Designing a minibinder against a DUF1330 protein

A proline set partway along a helix is the most distinctive residue at this site on the target, a DUF1330 domain-containing protein from Actinomycetes. The binder is a helical protein of 90 residues. All structures and binding outcomes here come from computation, and none has been measured.

Target sequence: MPAYVIVNADVNDEEAGLAYAPVAQKSILDHGGRYLVAGPTPEPVEGTWDSSRFLVIEFPDMDRIREWYDSPEYRRAREIREGKVGVGMLFVEGAPPEGFSLPD

Starting binder: SEEEEFLKEMVVLIKRTMKYLKDNPEEFKKKFDEAISKTKDKEEIVKSFKEILIELGLVEKIFEGLSEEEQLEMVENVFIYMYLLIYLNQ

A model of the two together, with the target as the first chain:
């Protein structure tokens, strides 16, 4: 079952953000992550949304996400961003890659 | 610390590379695409990208005090950042 990392990020420190980003990106890619959303600022429609950056990253499954999050590589990235880049992060299991189909 | 200096120099290289891309988008993307298309070997792509950064004059003083392994590590991080910037934000 594919799984997703959903990230809200608030980049107040440009230098820390530029140091963090490639280290985090490499850790994600090396652990089988694939970026689905990582560019445009989201457009809020309803409710209160508090972020300048929004990311969706697909992994093969929840276990791979946990391996990545607990990896030495991502721990290093967390140290770079500590106190400098605000991050809210969720892990969520998705649907099968073939998608959902109604029976005939 | 030694890691702090590495990250500081990496950020300098990223900023220079982003500025070059902004000022020369067609040329940079062409060179970038050529490096990616020649091989699927990530190590060779990173070495080719290092050569591009040197050719374009973007690495001035950046590699001072870095081993070859450290230079390739830095270039790989810059490559990943630029790749996602170019292909995900299009």

That proline is the target's Pro22. Its helix also presents nonpolar Leu18, Ala19 and Val23, along with Glu15, Gln25 and Lys26. Nearby lie the strand containing Tyr35 and a second helix bearing Arg76. The binder meets this surface mainly with its helices 1 and 4. Substitutions always refer to the binder, and each variant is built on and compared with the baseline, meaning the best design so far.

Variant 1. I80M with L84F gives weaker predicted binding. Both helix 4 positions keep their target partners and reach further, Met80 to Leu29 and Phe84 to Ala38, while the binder's Ile14 comes off Pro22. The new side chains may shift how the binder sits, though neither can be blamed individually.

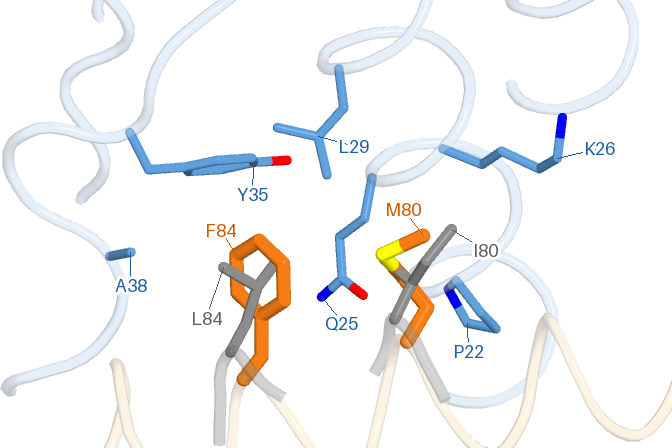
I80M and L84F near target Gln25, Lys26, Leu29 and Tyr35, with old side chains gray, new ones orange and target residues blue. Each close-up shows one of several predicted models, with close polar atoms joined by dashes; only those that persist from model to model count as bonds in the text.

Variant 2. With E3R and E76K, predicted affinity is much lower. On helix 1, Glu3 only grazes the target's Arg76, whereas Arg3 hydrogen-bonds to its backbone and forms a salt bridge with target Glu79. However, Arg3 now sits beside that arginine's positive charge, and Lys76 on helix 4 faces the target's Lys26. Repulsion plausibly outweighs the gains, and the binder's Lys42 also loses its salt bridge to target Asp30.

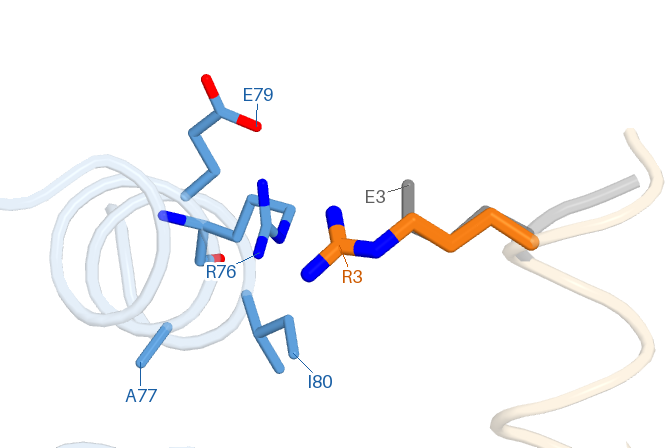
E3R beside target Arg76, Glu79 and Ile80.

Variant 3. M10L lowers predicted affinity. Met10 on helix 1 lies against the target's Ala19 and Pro22, but Leu10 leaves Ala19 and only brushes the proline. Both side chains are hydrophobic, so shape is the likely issue: the shorter, branched leucine cannot follow methionine's flexible path.

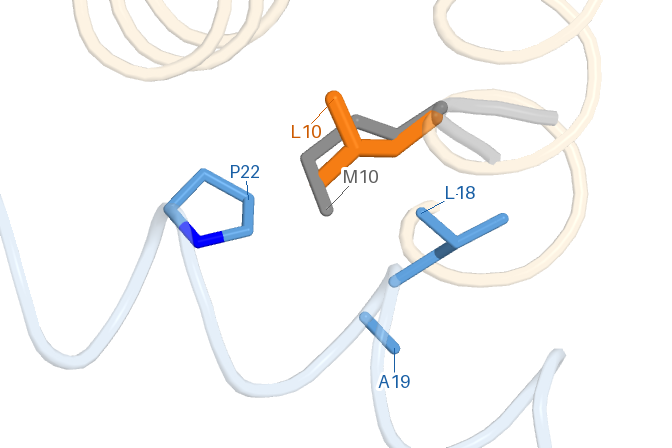
M10L with target Leu18, Ala19 and Pro22.

Variant 4. Predicted binding is far weaker with I80Y. The binder's Ile80 rests on the target's Gln25 and Lys26. Tyrosine keeps Lys26 but trades Gln25 for Leu29, and the binder's Asn77, a helical turn away, loses Pro22. The ring may be too bulky to let the helices sit closely together.

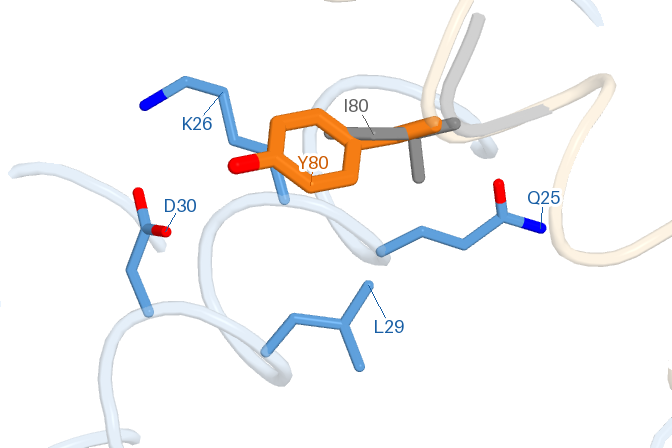
I80Y among target Gln25, Lys26, Leu29 and Asp30.

Variant 5. E76Y plus N77W brings a large drop in predicted affinity. Tyr76 still lies on the target's Lys26 but has no negative charge to complement it. Trp77 contacts target Val23, Lys26 and Arg76 while giving up the Pro22 contact that asparagine makes, and the salt bridge from binder Lys42 to target Asp30 disappears. Crowding, the lost charge or both could be responsible.

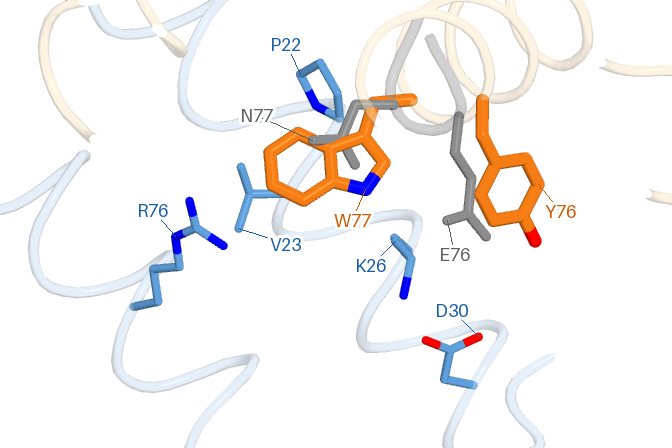
N77W and E76Y near target Pro22, Val23, Lys26 and Arg76.

Variant 6. I80F makes predicted binding much weaker. Like tyrosine, phenylalanine exchanges the target's Gln25 for Leu29, and the binder's Asn77 again leaves Pro22. A new contact between binder Asn89 and target Gly39 does not compensate. Since phenylalanine has no hydroxyl, the ring itself looks like the problem in both variants.

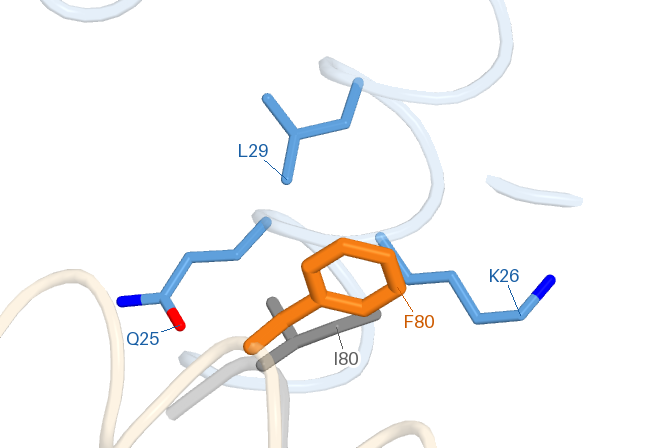
I80F against target Gln25, Lys26 and Leu29.

Variant 7. Predicted affinity is lower for V11S. Val11 on helix 1 covers the target's Leu18 and Ala19, while serine instead hydrogen-bonds to the backbone of Glu15 and Ala19. The binder's Ile14 picks up Leu18, but its Lys15 loses both that leucine and a salt bridge to target Glu15. Polar bonds seem a poor exchange for nonpolar cover here.

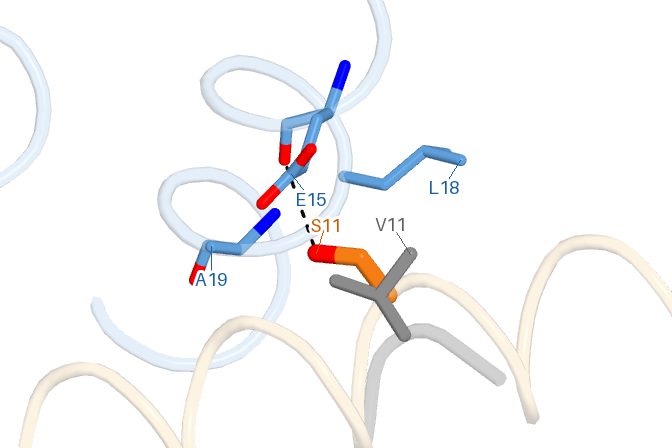
V11S next to target Glu15, Leu18 and Ala19.

Variant 8. L7V together with N77S weakens predicted binding. Leu7 on helix 1 reaches the target's Ile80, whereas the shorter valine contacts Ala19. Ser77 only skims target Pro22 and Lys26. The binder's Met10 also loses Ala19 and its Ile80 loses Gln25, suggesting that shrinking these two side chains loosens the surrounding fit.

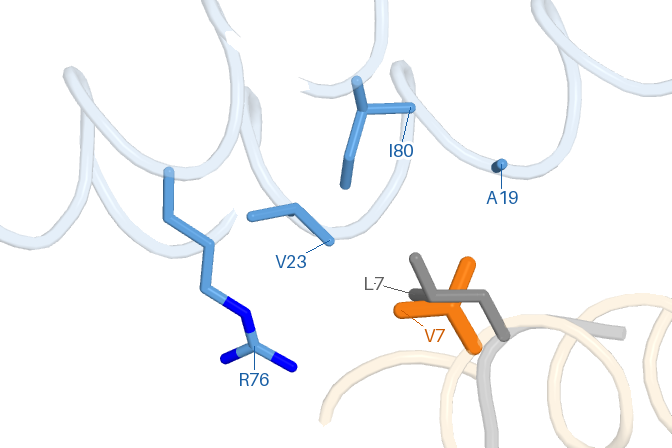
L7V with target Ala19, Val23, Arg76 and Ile80.

Variant 9. E70K gives higher predicted affinity and becomes the baseline. Neither glutamate nor lysine at this helix 4 position makes a lasting contact with the target, so the contacts do not explain the result. Longer-range electrostatics or an effect within the binder is possible.

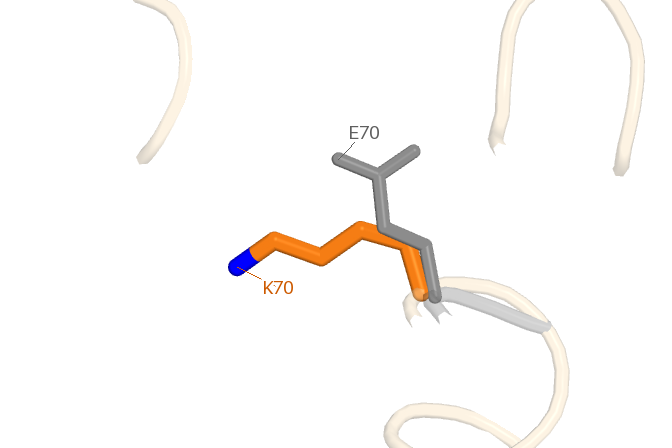
E70K, with no target residue close enough to be drawn.

Variant 10. L84I leaves predicted affinity about the same, so Leu84 stays. Both isomers sit against the target's Gln25 and Tyr35. This spot appears to accept a medium-sized aliphatic side chain regardless of where it branches.

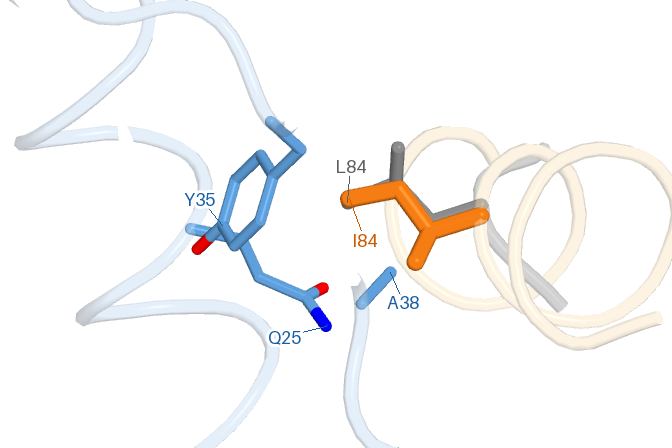
L84I beside target Gln25, Tyr35 and Ala38.

Variant 11. With Y81F, predicted binding is essentially unchanged, and Tyr81 is retained. Either ring on helix 4 contacts the target's Leu18, Ala21 and Pro22. The ring probably does the work on this nonpolar patch, with little help from the hydroxyl.

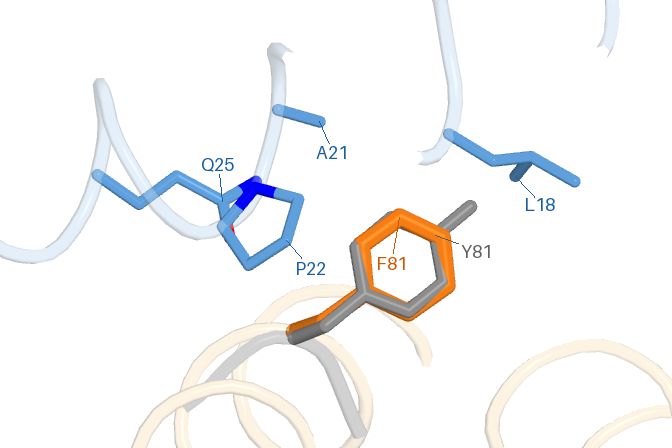
Y81F over target Leu18, Ala21 and Pro22.

Variant 12. Combining F6D and E76Y makes predicted affinity far lower. Phe6 on helix 1 lightly touches the target's Arg76, and aspartate has no stable target contact. Tyr76 again offers no charge to target Lys26. The binder's Asn89 gains a hydrogen bond to the backbone of target Ala38, but its Glu73 loses the baseline's salt bridge to Arg76. Every replacement of Glu76 accompanies a large loss, though always alongside another substitution.

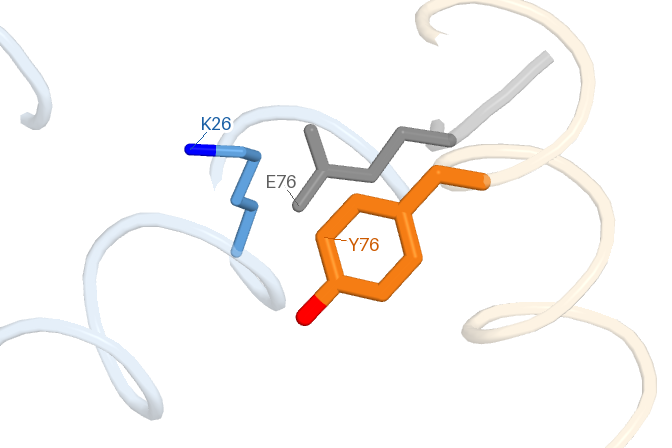
E76Y next to target Lys26.

Variant 13. I14T results in weaker predicted binding. Ile14 on helix 1 contacts the target's Pro22, while the smaller, more polar threonine merely grazes Leu18. Reduced hydrophobic bulk at the edge of this patch is a likely cause.

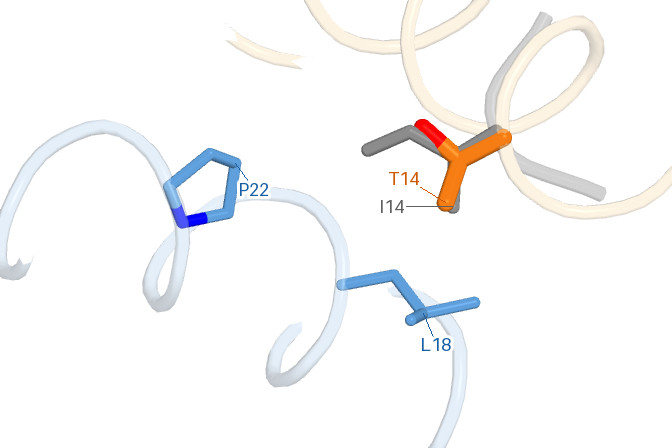
I14T near target Leu18 and Pro22.

Variant 14. Predicted affinity hardly moves with N89S, which is not carried forward. Asn89, in the binder's tail, just brushes the target's Gly39, and serine forms a hydrogen bond to the backbone of Ala38. A peripheral bond like this may gain little over bonding to water.

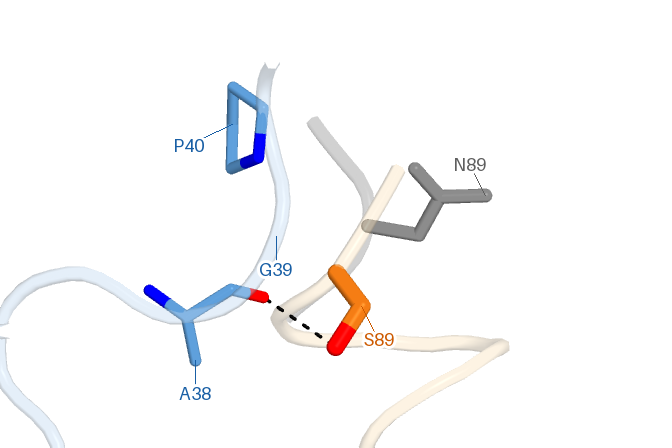
N89S by target Ala38, Gly39 and Pro40.

Variant 15. E3Y and L7M sharply weaken predicted binding. In the current baseline, Glu3 forms a salt bridge with the target's Arg76. Tyrosine can only lie against that arginine, and the bridge from binder Glu73 goes too. Met7, like Val7 earlier, contacts target Ala19 in place of target Ile80. Either the lost charge pairing or the altered packing could account for the drop.

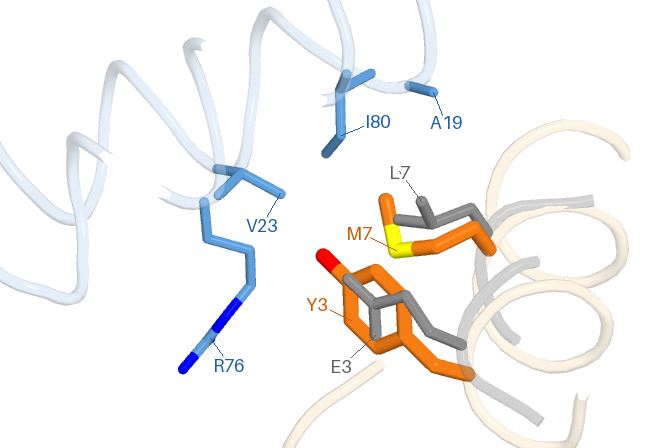
L7M and E3Y near target Ala19, Val23, Arg76 and Ile80.

Variant 16. For M10K with E73W, predicted affinity is much lower. The variant has no reliably modelled binding position, so its contacts are unknown. In the baseline, Met10 covers the target's Ala19 and Pro22, and Glu73 on helix 4 pairs with target Arg76. Putting a charge on that nonpolar patch and removing a salt bridge could each be costly.

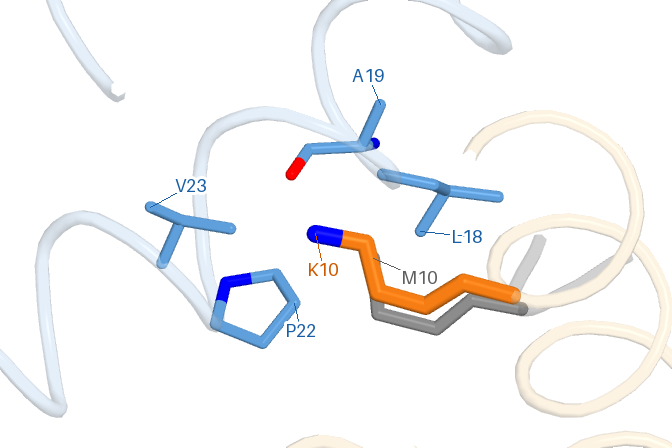
M10K laid onto the earlier design's pose, with target Leu18, Ala19, Pro22 and Val23.

Variant 17. N77L with L88F strengthens predicted binding, and both join E70K in the baseline. Leu77 keeps asparagine's contact with the target's Pro22, unlike Trp77, and adds Val23 and Lys26. Near the end of helix 4, Leu88 contacts target Tyr35, while Phe88 extends across Leu36, Val37 and Ala38 as well. Broader nonpolar contact probably outweighs the binder's Ile14 leaving Pro22, but the credit cannot be divided between the two substitutions.

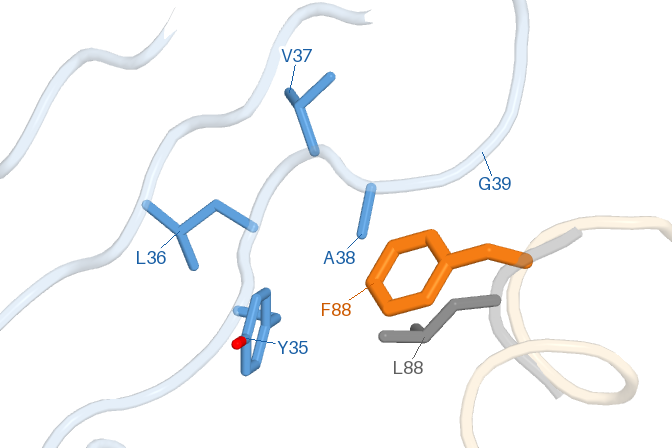
L88F along target Tyr35, Leu36, Val37 and Ala38.

The best design overall therefore carries E70K, N77L and L88F. Its predicted binding is far stronger than that of the starting binder, and its interface is modelled with confidence.

Final binder: SEEEEFLKEMVVLIKRTMKYLKDNPEEFKKKFDEAISKTKDKEEIVKSFKEILIELGLVEKIFEGLSEEKQLEMVELVFIYMYLLIYFNQ

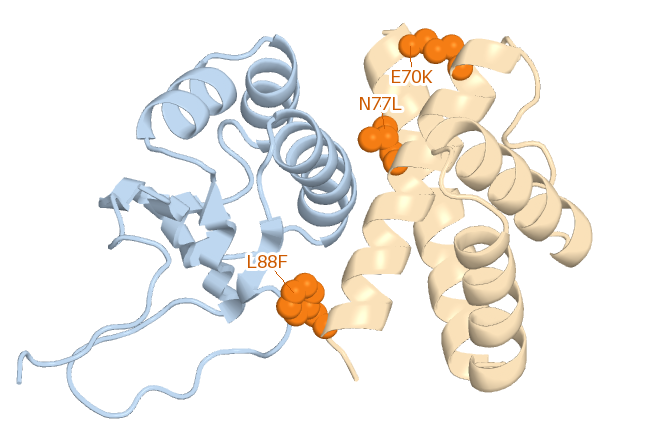
The final complex, with the target pale blue, the binder pale orange and side chains that differ from the start as orange spheres.

For this target, the predictions favor close nonpolar cover around Pro22. The binder supplies it with flexible Met10, Val11, Leu77 and an aromatic ring at 81, either tyrosine or phenylalanine. Ile14 is preferred to threonine, although it no longer contacts Pro22 in the final design. Further out, the favored arrangement has Leu7 reaching the target's Ile80, the binder's Ile80 against Gln25, leucine or isoleucine at 84, and Phe88 along the Tyr35 strand.

Around the rim, the predictions favor complementary charges: binder Glu3 and Glu73 for target Arg76, binder Glu76 for target Lys26, and binder Lys15 for target Glu15. Lys70 is also favored, for reasons the contacts do not reveal. They argue against aromatic rings at binder position 80, leucine at 10, and small polar residues at 11 or 14. With less certainty, since these substitutions come in pairs, they also discourage removing or reversing the negative charges that face the target's Arg76 and Lys26.